Q: What surface does the binder cover on this target, a prebacteriocin from Lacticaseibacillus?

Target: MTDKRETLMSMLSKAYANPTIKAEPALRALIETNAKKVDEGDDDKAYVTAVTQLSHDISKYYLIHHAVPEELVAVFNYIKKDVPAADIDAAHYRAQALAAGLIAIPIVWGH

Starting binder: SMTDEEIKYLIYDLAMAVYAARGNPDDELERQVRDAYERYKDSDNPDIRELAAKLLEILEAQQ

In silico complex, binder last:
Amino acid sequence: MTDKRETLMSMLSKAYANPTIKAEPALRALIETNAKKVDEGDDDKAYVTAVTQLSHDISKYYLIHHAVPEELVAVFNYIKKDVPAADIDAAHYRAQALAAGLIAIPIVWGH
Amino acid sequence: SMTDEEIKYLIYDLAMAVYAARGNPDDELERQVRDAYERYKDSDNPDIRELAAKLLEILEAQQ
């Protein structure tokens, strides 16, 4: 768990350092709130709870804005395997999407 | 049967699958998105109706 937590915190810090992300209050708050939850957790259950909320926050942002910063797409792809479905039907759709390769690696995000 | 929160989470997962497809969703993803839309477009919960509509909207914007 320690390696995954450290990697995730590094990815969130990198996203936060992007001035465009930091300047948008919704994105800044998304990262600050979720980084605090990831950092405060100290066991496997706390990590799963934190990444579940983070995954849902990123997805909601996409539905509302029709776009997601590349840094947060990378975060989503990193955590998605650790996010449990809300129920059996949701787990089924999620497993189908992952098994079919429908979630592709993003096009190289540049700086 | 799914709770309203579980339905929202399903829509969130499908939305991210649509994003990751980047304009090339395969037939199965399209079918799952359209099935979710048809199932929830008339939900008693207005938030779910809105999310279902936005889910279809992002799929069609990539076509």
């Amino acid at each position: 768990m320690t390696d995954k937590r450290e990697t995730l915190m590094s990815m969130l810090s990198k996203a936060y350092a992007n001035p465009t992300i930091k300047a948008e209050p919704a994105l800044r708050a998304l990262i600050e709130t979720n980084a605090k939850k990831v950092d405060e957790g100290d066991d496997d259950k706390a990590y799963v709870t934190a990444v579940t909320q983070l995954s849902h926050d990123i997805s909601k942002y996409y539905l509302i804005h029709h776009a997601v910063p590349e840094e947060l797409v990378a975060v989503f792809n990193y955590i998605k395997k650790d996010v449990p479905a809300a129920d059996i039907d949701a787990a089924h759709y999620r497993a189908q999407a992952l098994a079919a390769g429908l979630i592709a690696i993003p096009i190289v995000w540049g700086h | 049967s799914m709770t309203d929160e579980e339905i929202k989470y399903l829509i969130y997962d499908l939305a991210m699958a649509v994003y990751a497809a980047r304009g090339n969703p395969d037939d199965e993803l399209e079918r799952q998105v359209r099935d979710a839309y048809e199932r929830y477009k008339d939900s008693d919960n207005p938030d779910i109706r809105e999310l279902a509509a936005k889910l279809l909207e992002i799929l069609e914007a990539q076509q």

A: It covers a mostly helical face. The binder's first helix lies across the target's His56, Ile58, Ser59, Lys60, Tyr62, Leu63, Val73 and Phe76, while its third helix rests against Tyr62 and Leu63. Every structure and binding outcome discussed here is computed, and none is measured.

Q: What does A20V/R22I do to the starting design?

A: It underperforms in silico, so the starting design remains the current lead. The binder's Ala20, in the first helix, has no steady contact, and its loop residue Arg22 only grazes the target's Val73. The variant has no reliable pose, so contacts cannot explain the result.

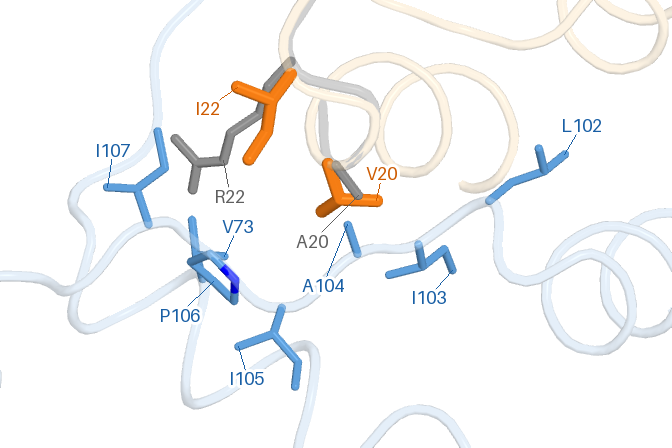
A20V/R22I is overlaid on the earlier pose near the target's Val73 and Leu102 to Ile107, with old side chains gray, new ones orange and target residues blue. Dashes in these pictures mark polar contacts in a single prediction; the description keeps to bonds found in a majority of the models.

Q: What about M2L/Y9H/L10Y?

A: Predicted binding is much stronger, and this becomes the current lead. Binder position 2, in the opening loop, goes from brushing the target's Ala90 to packing on Ile88. In the first helix, Tyr10 also meets Ile88, whereas Leu10 lay on the target's Tyr93. His9 keeps the old tyrosine's contact with the target's His56, adds Ala85 and Ala86, and hydrogen-bonds to the backbone of Pro84 and Ala86.

The pose shifts, giving the binder's Asp13 a hydrogen bond to the Ala86 backbone but costing its first helix some packing on Tyr62. Covering the hydrophobic Ile88 plausibly helps, though no single mutation can be credited.

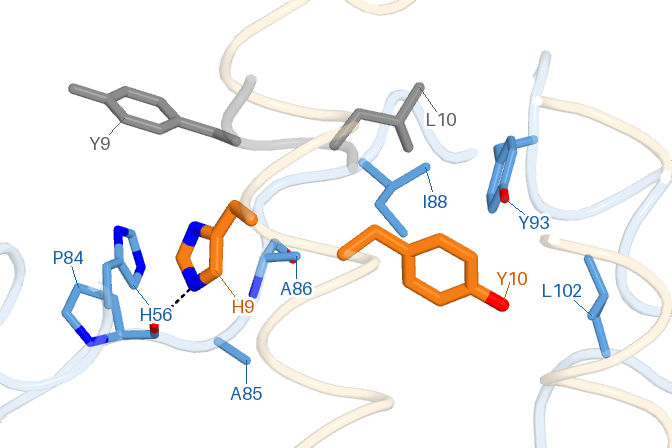
Y9H/L10Y is shown with the target's His56, Pro84, Ala85, Ala86, Ile88 and Tyr93.

Q: How does H9Y/Y10Q/I58L compare?

A: It ranks worse than the current lead. In a different pose, the binder's Tyr9 retains only the target's His56, and Gln10 skims Ala86 instead of packing on Ile88. In the binder's third helix, Leu58 scarcely reaches the target's Tyr62, where isoleucine met Tyr62, Leu63 and His66. Any of these losses could contribute.

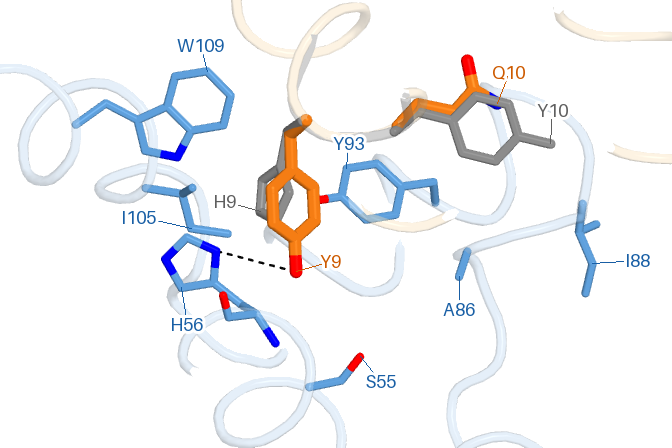
H9Y/Y10Q is shown near the target's His56, Ala86 and Ile88, with the old binder overlaid on the new pose.

Q: And R22K on its own?

A: The modelled interaction gets weaker. The binder's Arg22 has no steady partner in the current lead, while Lys22 forms a salt bridge with the target's Glu70 in a different pose. That local gain does not account for the outcome.

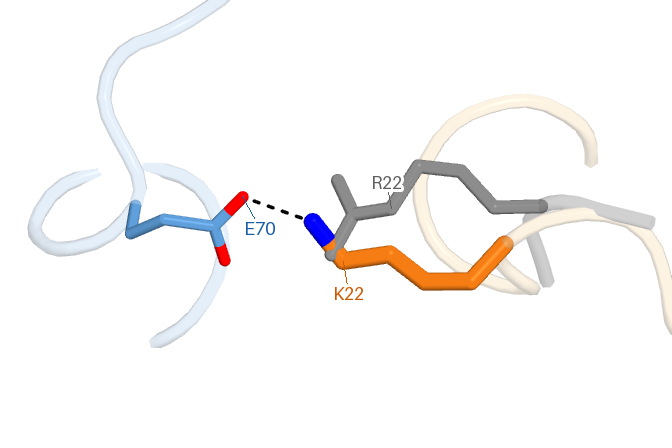
R22K is shown beside the target's Glu70, with the old binder overlaid on the new pose.

Q: What happens with D13F?

A: It outperforms the current lead in silico and takes its place. Asp13, in the binder's first helix, hydrogen-bonded to the target's Ala86 backbone. Phe13 instead packs against the target's Phe76, Lys80, Val83 and Ala85. These offer a largely nonpolar surface, counting the lysine's hydrocarbon stem, which probably suits a ring better than a carboxylate. The pose changes too, and the binder's Arg22 now pairs with the target's Glu70.

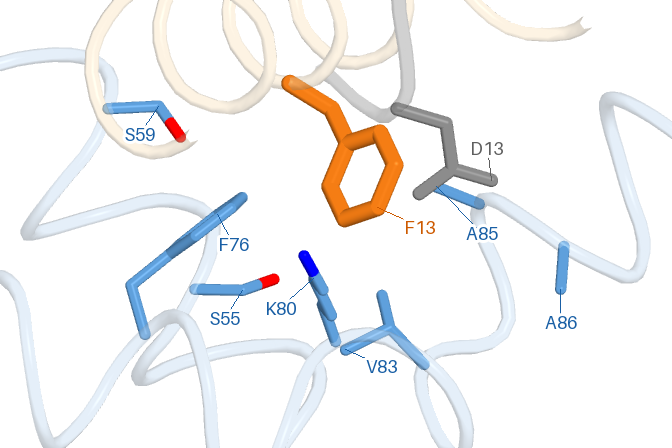
D13F is shown with the target's Phe76, Lys80, Val83, Ala85 and Ala86.

Q: How does M16Y fare?

A: By the model, it is far less likely to bind. Met16, in the binder's first helix, nestles among the target's Ile58, Ser59, Tyr62, Val68, Val73 and Phe76. With tyrosine, no dependable pose emerges. A rigid ring with a polar tip may fit poorly where flexible methionine can adapt.

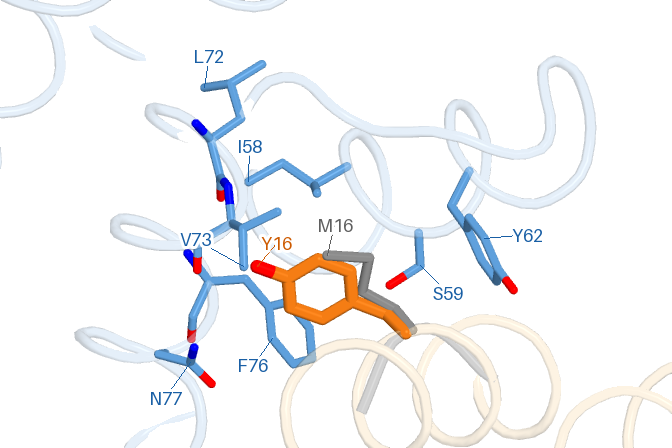
M16Y is overlaid on the earlier pose among the target's Ile58, Ser59, Tyr62, Val73 and Phe76.

Q: What does A20E do?

A: Predicted binding is much weaker. In the current lead, the binder's Ala20 sits against the target's Phe76. Glu20 trades that for a salt bridge with the target's Lys80, in a different pose. A larger, charged side chain seems to disrupt a close nonpolar fit.

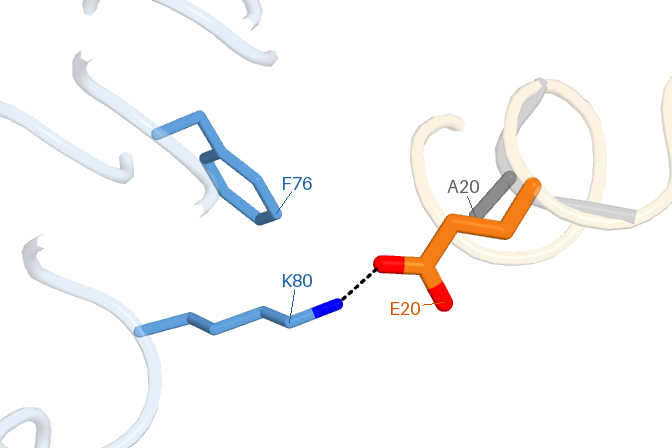
A20E is shown near the target's Phe76 and Lys80, with the old binder overlaid on the new pose.

Q: And A20V/D35Q/I58M?

A: This variant ranks far worse. The binder's Val20 adds the target's Val73 and Asn77 to alanine's Phe76 contact. Binder position 35, in the second helix, has no steady contact either way, and Met58 stays on the target's Tyr62. The pose shifts, however: the binder's N-terminal end gains contacts around the target's Ala90 and Arg94, while its Tyr12 loses His56 and Lys60, and its Met16 loses Val73. Valine may nudge the helix aside, though its effect is not isolated.

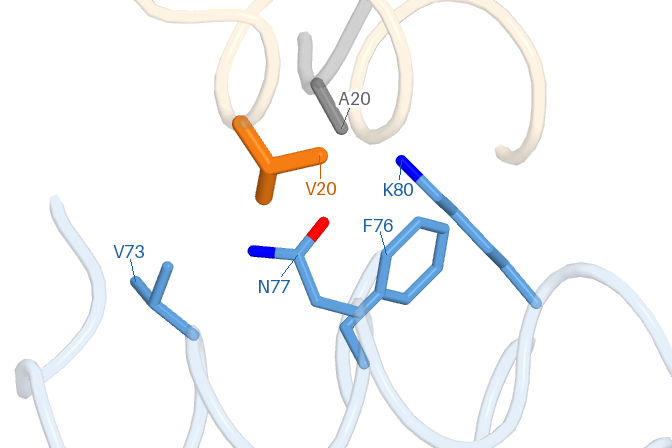
A20V is shown with the target's Val73, Phe76, Asn77 and Lys80.

Q: What comes of F13A/A20G/R22E?

A: It underperforms heavily in silico, with no trustworthy pose. The binder gives up the Phe13 ring and Ala20 methyl that lay on the target's Phe76, and Glu22 would face the like charge of the target's Glu70, formerly arginine's partner. Each is a plausible cost.

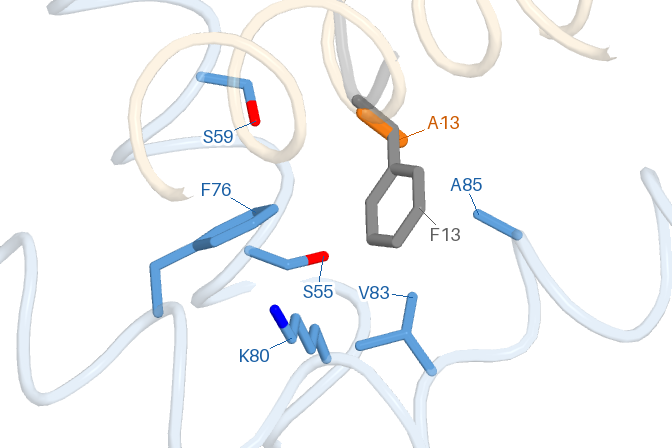
F13A is overlaid on the earlier pose near the target's Phe76, Lys80, Val83 and Ala85.

Q: How about Y19S/I58L?

A: The modelled interaction gets much weaker, and the binder's placement becomes uncertain. Tyr19, in its first helix, packed on the target's Tyr62, Ala67 and Val68 and hydrogen-bonded to the Val68 backbone. Serine is probably too short for that role. The binder's Ile58 also lay on Tyr62, so its replacement may contribute.

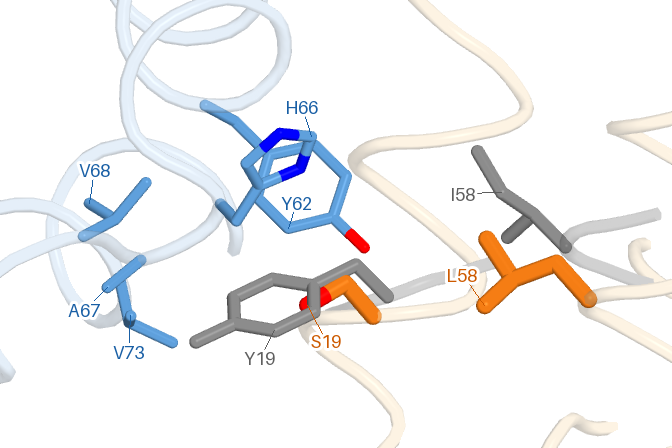
Y19S/I58L is shown with the target's Tyr62, His66, Ala67, Val68 and Val73.

Q: Where does M16F/A17D land?

A: It ranks far worse than the current lead. The binder's Phe16 keeps methionine's partners, and next to it Asp17 keeps alanine's contact with the target's Phe76 while adding a salt bridge to Lys80. Yet the binder's Tyr19 loses its packing on the target's Ala67 and Val68. The ring may crowd Tyr19, or placing a charge against Phe76 may be costly.

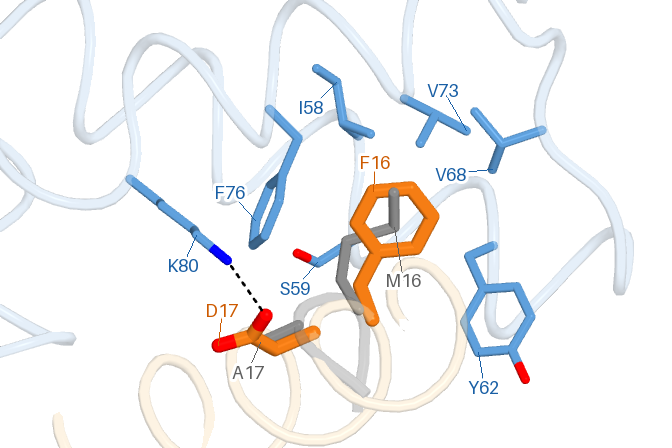
M16F/A17D is shown with the target's Tyr62, Val68, Val73, Phe76 and Lys80.

Q: What is the result of A20L/Q32R?

A: This variant is much less likely to bind, by the model, and settles into no clear pose. Leucine may be too bulky where the binder's Ala20 met the target's Phe76. Gln32, in the binder's second helix, only brushed the target's Asp89, and arginine's effect there cannot be separated out.

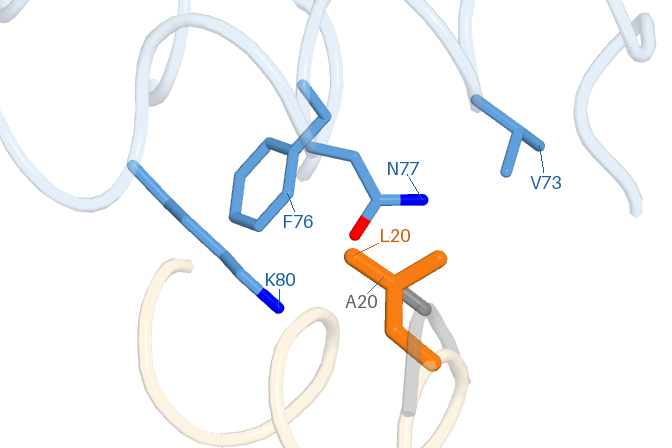
A20L is shown with the target's Val73, Phe76, Asn77 and Lys80.

Q: And M16Y/Y19L?

A: Predicted binding is far weaker, with no reliable pose. The binder loses Met16's nonpolar fit and Tyr19's hydrogen bond to the target's Val68 backbone. Since M16Y alone has a similar outcome, this says little about Leu19.

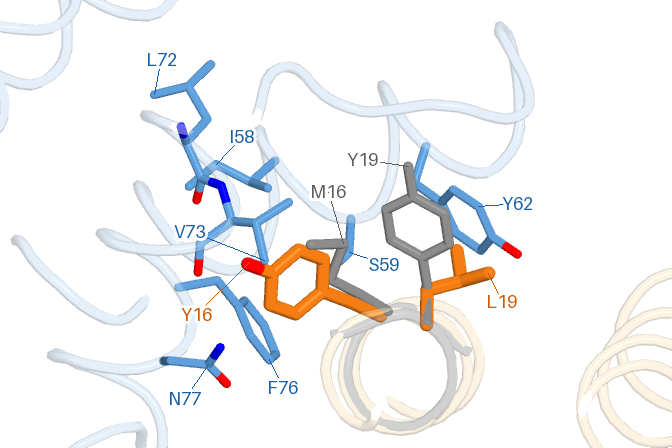
M16Y/Y19L is overlaid on the earlier pose near the target's Ile58, Tyr62, Val73 and Phe76.

Q: How does H9Y/M16L do?

A: In silico, it underperforms by a wide margin. The binder's Tyr9 keeps the target's His56, by now histidine's only partner, and adds Trp109. Leu16 retains most of methionine's contacts but misses the target's Val68 and Val73. The pose shifts, and the binder's Tyr12 leaves His56. Leucine's shorter reach may matter, although Tyr9 could share the responsibility.

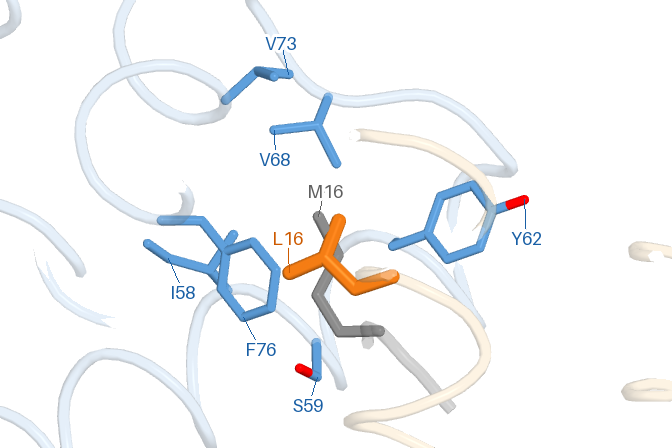
M16L is shown with the target's Ile58, Ser59, Tyr62, Val68, Val73 and Phe76.

Q: What about L2V/M16F?

A: Here the modelled interaction gets far weaker. The binder's Leu2 packed on the target's Ile88 and His92, whereas Val2 meets only Ala91. Phe16 again keeps methionine's partners, and again the binder's Tyr19 loses the target's Ala67. That repetition suggests the ring disturbs its neighbor, though neither variant isolates M16F.

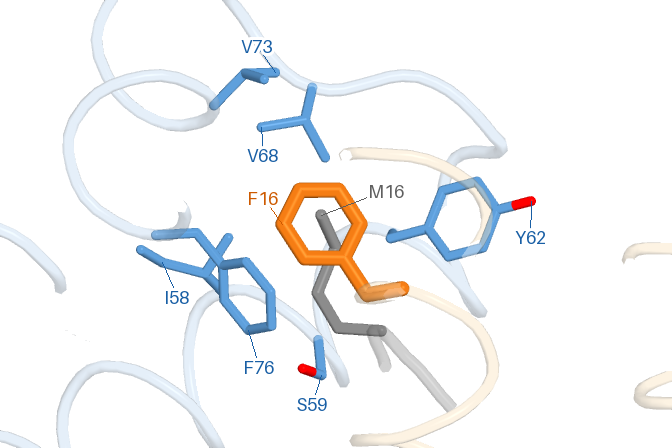
M16F is shown with the target's Ile58, Ser59, Tyr62, Val68, Val73 and Phe76.

Q: What does Y19G/A20T/D35K give?

A: It ranks much worse and cannot be placed with confidence. Glycine removes the binder side chain that lay along the target's Tyr62, Ala67 and Val68, while threonine brings a branched, polar group to where Ala20 met Phe76. These seem likelier causes than the change at the binder's Asp35, which had no steady contact.

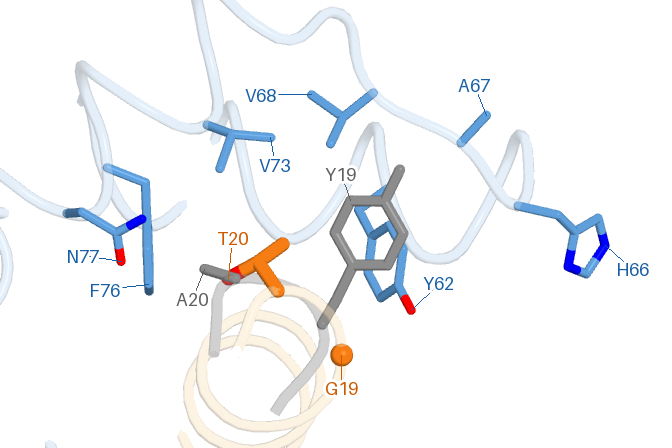
Y19G/A20T is shown with the target's Tyr62, Ala67, Val68, Val73 and Phe76.

Q: How does Y12R/P46Q compare?

A: Predicted binding is stronger, making this the current lead. In the binder's first helix, Arg12 keeps tyrosine's packing on the target's Lys60 and Leu63 and swaps His56 for Ser59. Position 46, in the binder's third helix, has no steady contact before or after. The binder's Arg22 gains the target's Val73, and its Phe13 loses Ala85. Arginine's flexible stem may fit better, or replacing proline may favor the helix, but the contacts do not settle it.

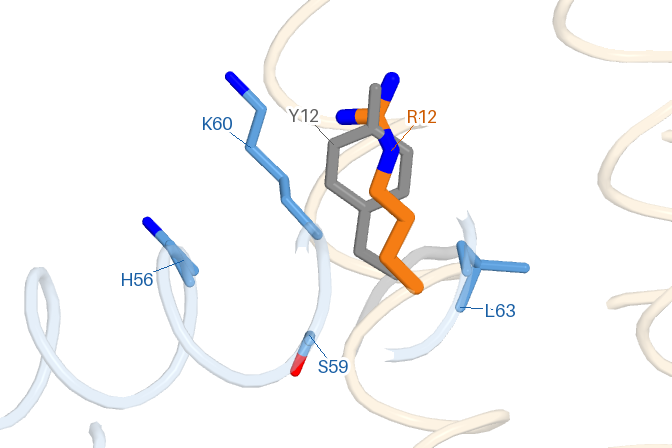
Y12R is shown with the target's His56, Ser59, Lys60 and Leu63.

Q: Which design is best overall?

A: That last variant, which carries M2L/Y9H/L10Y/Y12R/D13F/P46Q. It ranks far better than the starting design, and its interface is predicted with confidence.

Final binder: SLTDEEIKHYIRFLAMAVYAARGNPDDELERQVRDAYERYKDSDNQDIRELAAKLLEILEAQQ

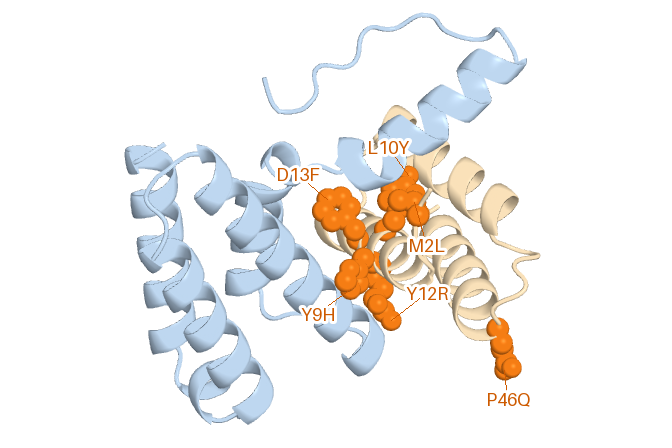
The whole final complex is shown with the target pale blue, the binder pale orange and side chains that differ from the start as orange spheres.

Q: So what does this target want from a binder?

A: The predictions favor a helix that lays well-fitted nonpolar side chains over the target's Tyr62, Val73 and Phe76. Single mutations give the clearest evidence, supporting phenylalanine at binder position 13, methionine at 16, small alanine at 20, and arginine over lysine at 22, near the target's Glu70.

Combined mutations suggest keeping the binder's Tyr19 for the target's Val68 backbone, Leu2 and Tyr10 for Ile88, His9 for His56, Arg12 along Lys60 and Leu63, and Ile58 against Tyr62. The binder's Gln32 and Arg39 also hydrogen-bond to the target's Asp89 and His92, respectively, though their value is not established.

The predictions disfavor variants that put a ring or leucine at binder position 16, replace Ala20, or shrink Phe13 or Tyr19. They also caution against gaining a salt bridge to the target's Lys80 at the expense of nonpolar packing.